The target is a DUF2620 domain-containing protein from Bacillota.

Target sequence: MIRIVIGGQMGKDDIKKTLVKLIGDKEVDIFIKNDLDAAMAIKNGEADYYIGACETGAGGALAMATALLGSTHTVTVASPSKVLSEEEIAEEINGKGKVAFGFTINTKDTVLPILVKYLVK

Starting minibinder sequence: QTFKELFDKYLPLYIKEAEKILKEKGEKPKKMVFVMQIDEDGNLNPVLAFSTKSGKEFLITSKIKDYKYNEDDGEPIVDLTPLFN

All structures and changes in binding described here are computed predictions, not measurements.

The first variant is A49Q/F50S, on the binder's second strand. A49 sits against target M64 and L68, while F50 only grazes target L36 and M64. Predicted affinity falls sharply from the start, and the binder cannot be placed reliably. Glutamine may be too large and polar for this hydrophobic spot, and losing the phenylalanine could weaken the binder's fold.

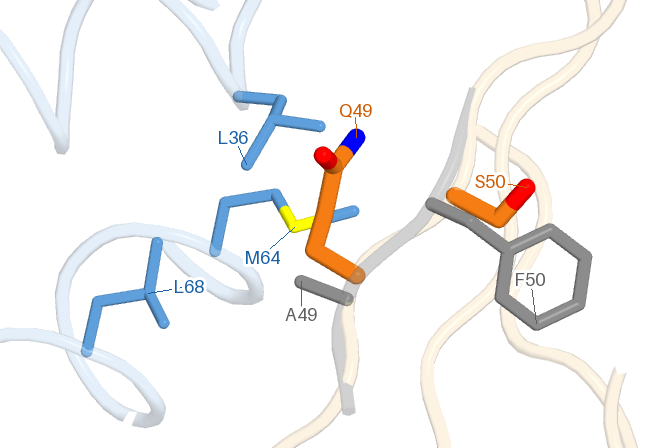
A49Q/F50S laid onto the earlier pose, with old side chains gray, new ones orange, and target L36, M64 and L68 blue. Throughout, dashed lines are the polar contacts of just the one model drawn; the text follows the consensus of the predictions, so the two can differ.

V35W/E57L changes a valine touching target L68 and a glutamate that contacts target N34, D35 and M64 and hydrogen-bonds to the backbone of D35 and L36. It scores far below the starting design, with no dependable pose. Leucine removes a charge clash with target D35, but its side chain cannot hydrogen-bond, and tryptophan may be too bulky.

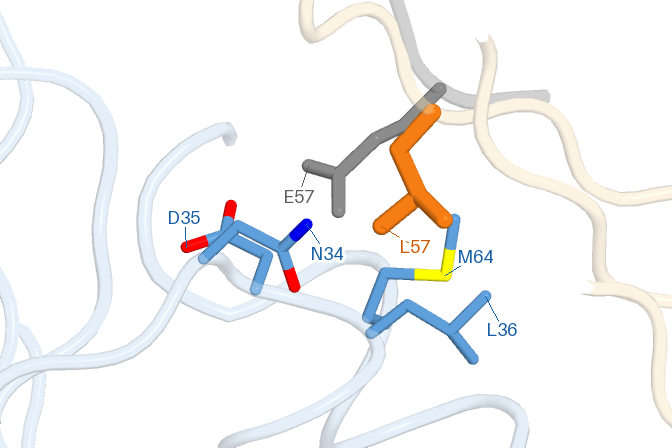
E57L superimposed on the earlier pose, near target N34, D35, L36 and M64.

F50V/L59V shrinks both the peripheral F50 and L59, which rests on target M64 and A67. Computed binding goes down steeply, and the pose is uncertain. Valine at binder position 59 may be too short to cover that nonpolar patch.

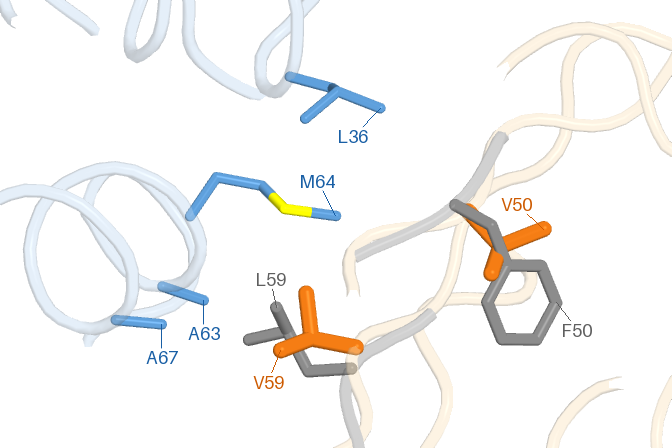
F50V/L59V overlaid on the earlier pose, with target L36, A63, M64 and A67.

K25E/K28T replaces two binder lysines, in a helix and a loop, that have no lasting contact with the target. The pair is predicted to be deleterious. No reliable pose emerges, and the contacts offer no explanation.

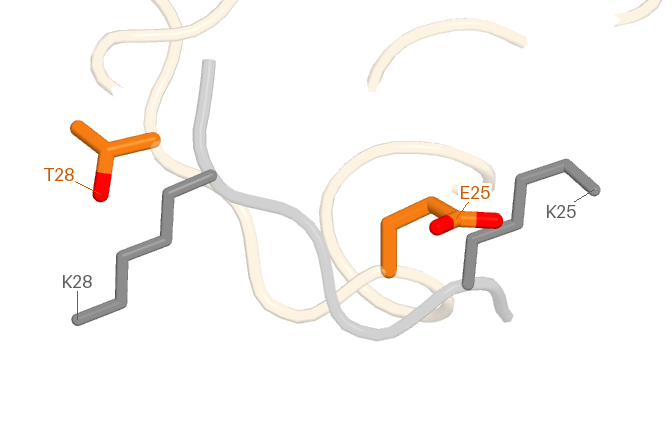
K25E/K28T, with no target residue close enough to draw.

F3Y/V35L alters a helix residue away from the interface and the first-strand valine beside target L68. Predicted affinity rises, making this the best design so far, and both mutations are carried forward. L35 keeps target L68 and also reaches K43, though binder V33 loosens its contact with target M40. Since Y3 stays off the target, leucine's longer reach is the likelier cause, but it is not tested alone.

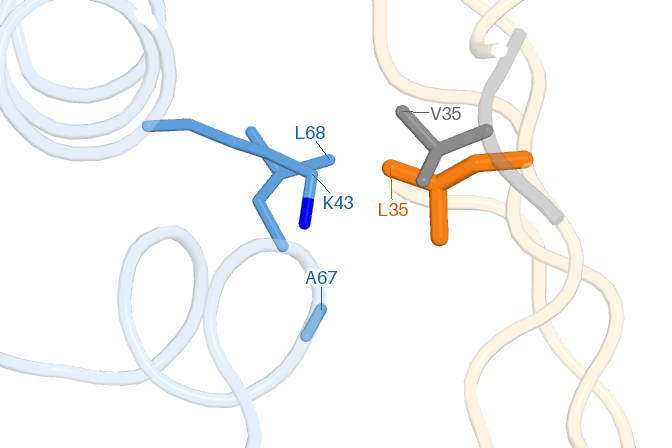
V35L beside target K43, A67 and L68.

Q37I/F50Y comes next. In the best design so far, Q37 hydrogen-bonds to the backbone of target L68 and lies against G70, while binder F50 brushes target L36. The variant is far inferior by the score and has no trustworthy pose. Isoleucine's side chain cannot supply the hydrogen bond, which may be part of the cost.

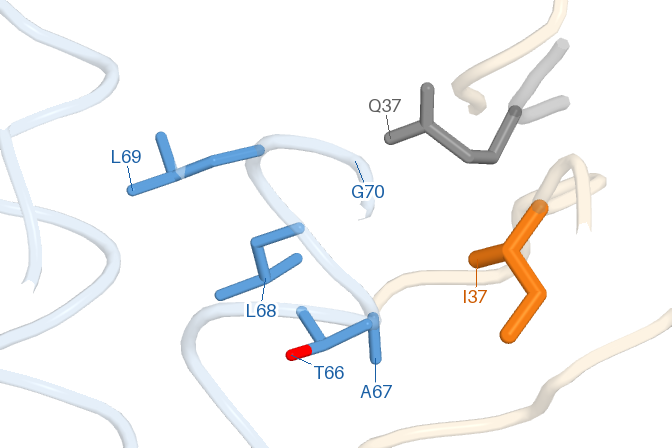
Q37I alongside target residues T66 through G70.

A49I/L59V enlarges the alanine facing target M64 and L68 and shortens the leucine facing target M64 and A67. It is predicted to be strongly deleterious, and the binder's placement is unresolved. Extra bulk at one position apparently cannot make up for less at the other.

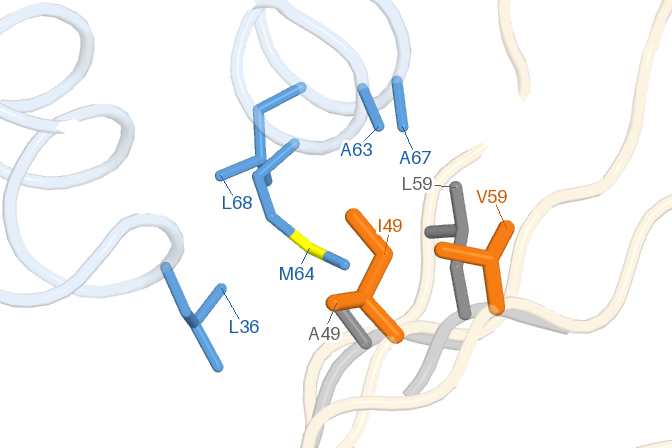
A49I/L59V with target L36, M64, A67 and L68.

Q37I/S51I again replaces the glutamine bonded to the target's L68 backbone, now along with a serine that skims target L36. Computed binding drops a long way. I37 touches target L68 and I51 meets target N34 and L36, but the glutamine's hydrogen bond is gone, as are those from binder E57 to the target backbone. The added nonpolar contact seems a poor exchange for these bonds.

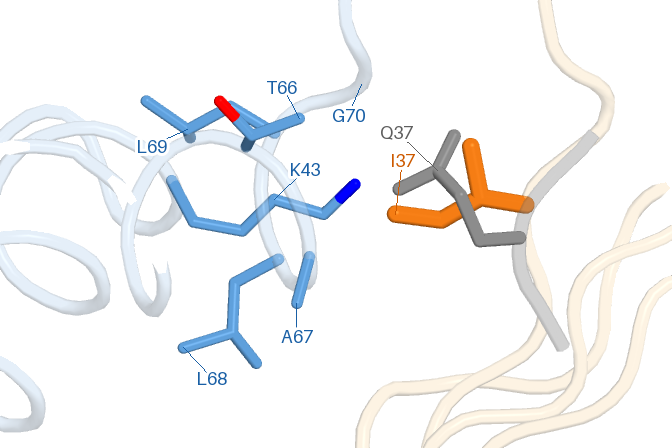
Q37I near target K43 and T66 through G70.

V33A/L35W/A49L reshapes the middle of the binder's sheet, where V33 lightly touches target L36, M40 and L68, L35 meets target K43 and L68, and A49 meets target M64 and L68. The variant scores far below the best design so far. Its pose is unreliable, but two larger side chains around target L68 plausibly crowd the interface.

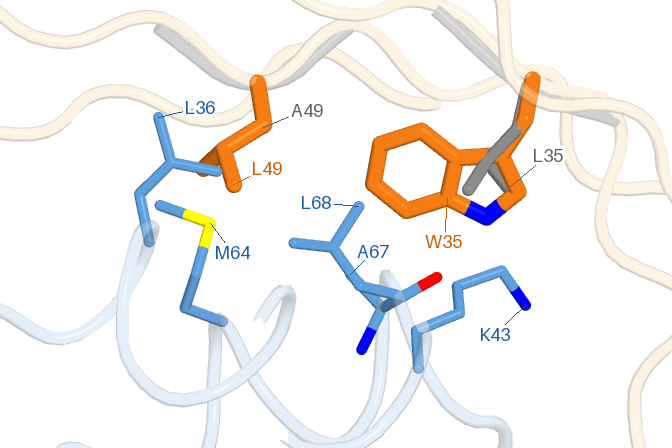
L35W/A49L laid onto the earlier pose, with target L36, K43, M64, A67 and L68.

K31H/L59I changes a lysine that lies on target L36 and forms a salt bridge with D37, plus the leucine over target M64 and A67. Predicted affinity falls. H31 contacts target L36, D37 and M40, with a hydrogen bond in place of the salt bridge, and I59 retains only target M64. Either the lost charge pair or the reduced coverage could be responsible.

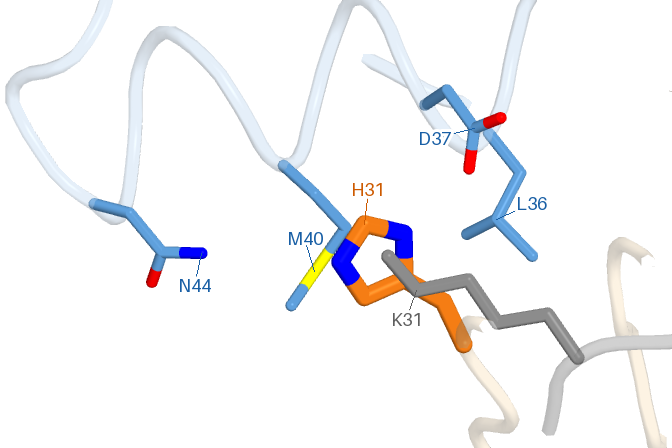
K31H with target L36, D37, M40 and N44.

E40D/A49M/I77W involves a loop glutamate just reaching target S71 and T72, the alanine against target M64 and L68, and a loop isoleucine on target M40 and K43. The combination is predicted to be highly deleterious and gives no settled pose. Methionine or tryptophan may overfill the available space.

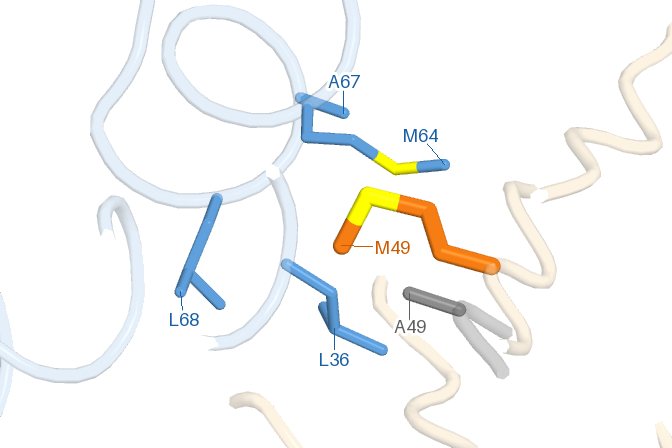
A49M among target L36, M64, A67 and L68.

V33I/Q37R/K68E changes the valine loosely touching target L36, M40 and L68, the glutamine at target L68 and G70, and a loop lysine off the interface. It scores above the best design so far, and all three mutations are kept. I33 settles against target M40, while R37 hydrogen-bonds to the backbone of target A67 and lies along L69 and G70. Fuller hydrophobic contact and a long hydrogen-bond donor at the end of the target helix may both help.

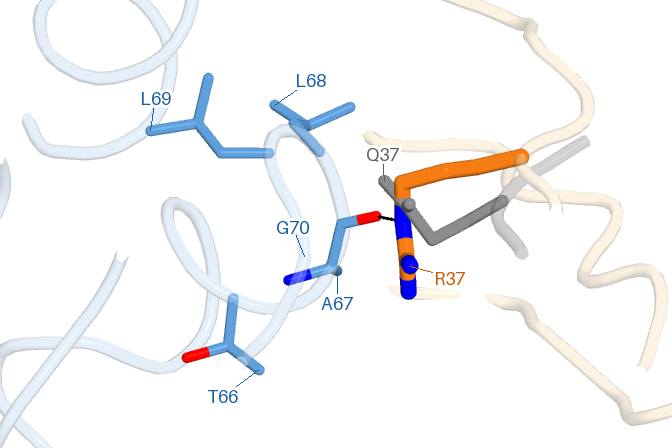
Q37R next to target residues T66 through G70.

E40Q/A49M neutralizes the glutamate at the fringe of target S71 and T72 and lengthens the alanine on target M64 and L68. Computed binding goes down markedly. M49 reaches target L36, M64, A67 and L68, but binder L35 loses target K43 and L68. Although binder R37 gains a backbone hydrogen bond, it loses contact with target L69. The methionine probably props the surfaces apart, consistent with the large losses in every variant that enlarges A49.

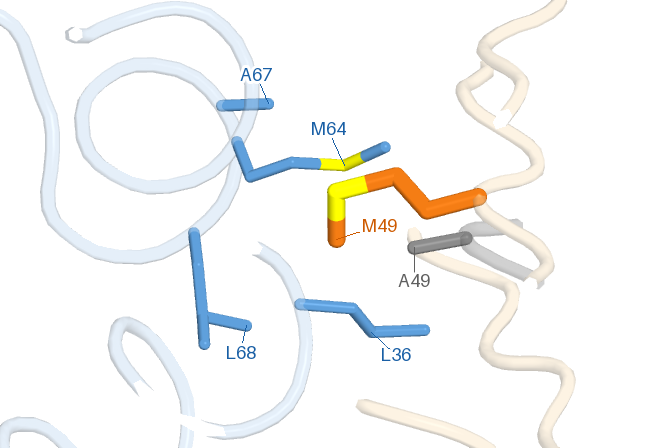
A49M facing target L36, M64, A67 and L68.

K4E/N70D adds negative charge at two binder positions that do not engage the target. The result is inferior by the score. Neither new residue makes contact, and binder L35 slips from target K43, an indirect change with no evident cause.

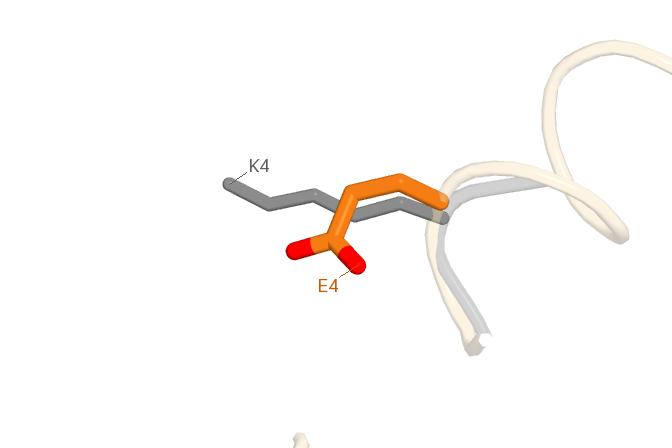
K4E, with no target residue within drawing range.

K31Y/V47M replaces the lysine paired with target D37 and a second-strand valine against target A67. Predicted affinity falls heavily. Y31 touches target L36, D37 and M40, M47 has no stable contact, and the binder shifts. Binder K30 takes over the salt bridge, but L35 loses its contacts and R37 its backbone hydrogen bond. The larger side chains appear to disturb the sheet's alignment on the target.

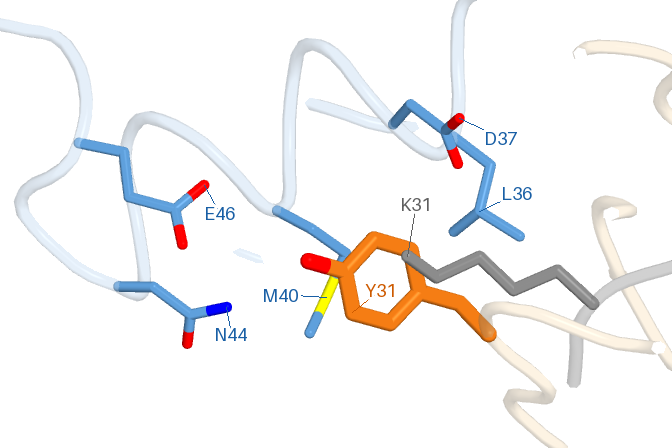
K31Y near target L36, D37, M40, N44 and E46.

N43Y/I60L alters residues on the binder's second and third strands, neither in regular contact with the target. The pair is predicted to be beneficial and joins the best design so far. Both new residues remain off the interface, but binder E75 forms a salt bridge with target K43, as it does in the starting design. A subtle adjustment of the binder's fold may favor that pairing.

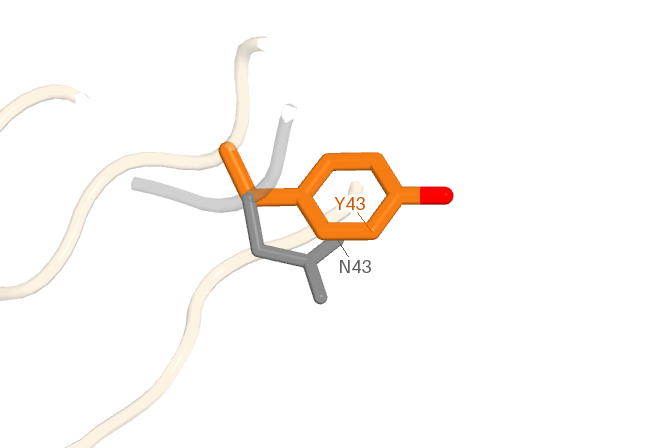
Binder mutation N43Y, with no target residue near enough to show.

R37W/S51E exchanges the arginine at target A67, L69 and G70 and the serine grazing target N34 and L36. It scores far below the best design so far. W37 preserves the backbone hydrogen bond, and E51 gains a hydrogen bond to target N34 but sits near the negative D37. Binder V47 also leaves target A67, and binder E75 loses its salt bridge. Charge repulsion and tryptophan's bulk are both plausible causes.

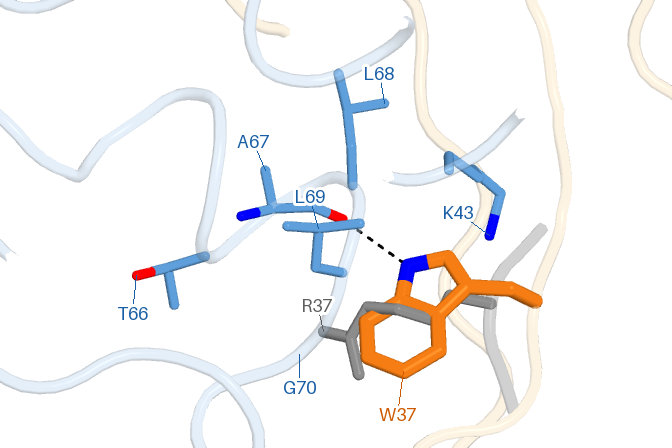
R37W with target K43 and T66 through G70.

T61E/I77L changes a threonine clear of the target and the isoleucine on target M40 and K43. Computed binding goes down. L77 keeps both partners and E61 only skims target A67, but binder E75 loses its salt bridge and R37 parts from target L69. Leucine's different branching may unsettle the loop carrying E75, although T61E could also contribute.

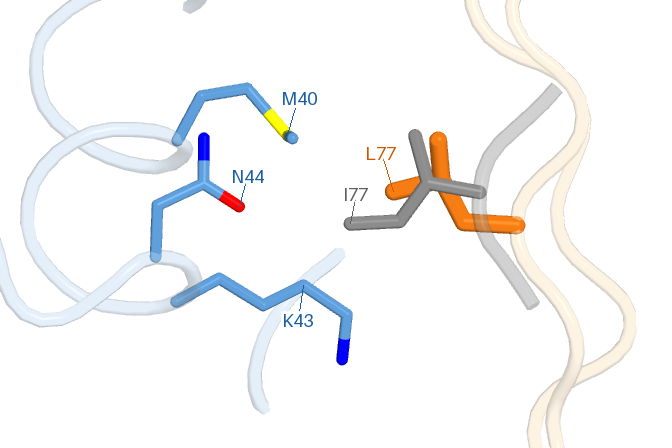
I77L beside target M40, K43 and N44.

I33V/L60I reverses two earlier mutations, one against target M40 and one outside the interface. Predicted affinity falls. V33 still touches target M40, but binder L35 loses target K43. This suggests that binder I33, L60 or both support the fit of the sheet.

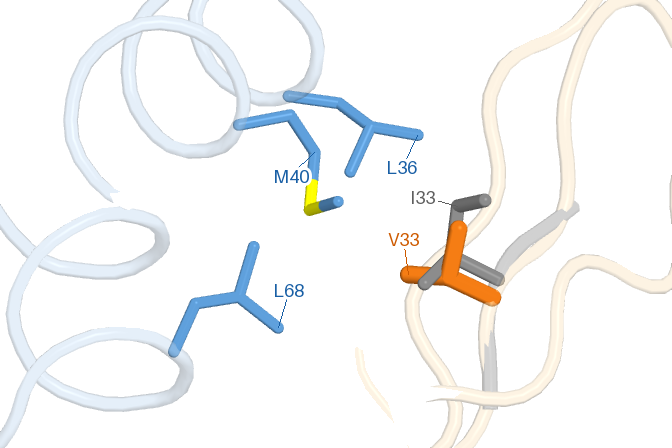
I33V with target L36, M40 and L68.

The best design overall carries F3Y/V33I/V35L/Q37R/N43Y/I60L/K68E. It scores far above the starting design, and its interface is predicted with confidence.

Final sequence: QTYKELFDKYLPLYIKEAEKILKEKGEKPKKMIFLMRIDEDGYLNPVLAFSTKSGKEFLLTSKIKDYEYNEDDGEPIVDLTPLFN

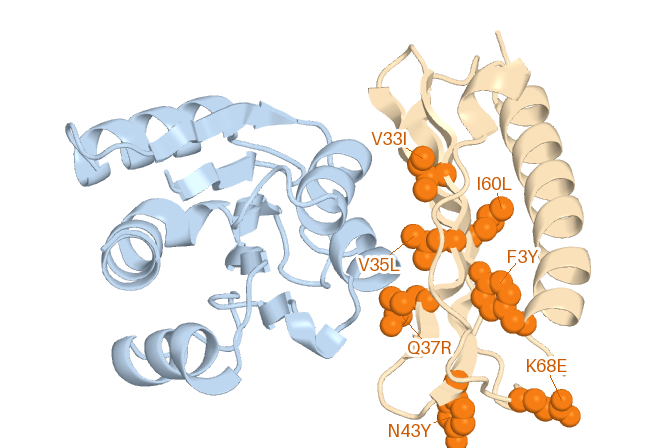
The final complex, with the target pale blue, the binder pale orange and side chains that differ from the start as orange spheres.

The predictions favor a binder sheet that lays moderately sized aliphatic side chains across the target's helices: I33 on target M40, L35 on target K43 and L68, V47 on target A67, and L59 on target M64 and A67. From a loop, binder I77 adds cover over target M40 and K43. Binder position 49, close against target M64, appears best left as alanine.

Around this hydrophobic center, the predictions favor specific polar contacts. Binder K31 and E75 form salt bridges with target D37 and K43, respectively. Binder R37 hydrogen-bonds to the target backbone at A67, and binder E57 does so at target D35 and L36 despite the nearby like charge.

Lower-scoring variants suggest avoiding larger residues at binder position 49, tryptophan at 35, 37 or 77, beta-branched residues at 37 or 59, and rings in place of K31. Binder F50 and S51 also seem worth keeping despite their slight contacts. These preferences are inferred from mutations made in combination, but they share a pattern: extra contact at one position does not raise predicted affinity when it costs the hydrogen bonds, salt bridges or close fit around it.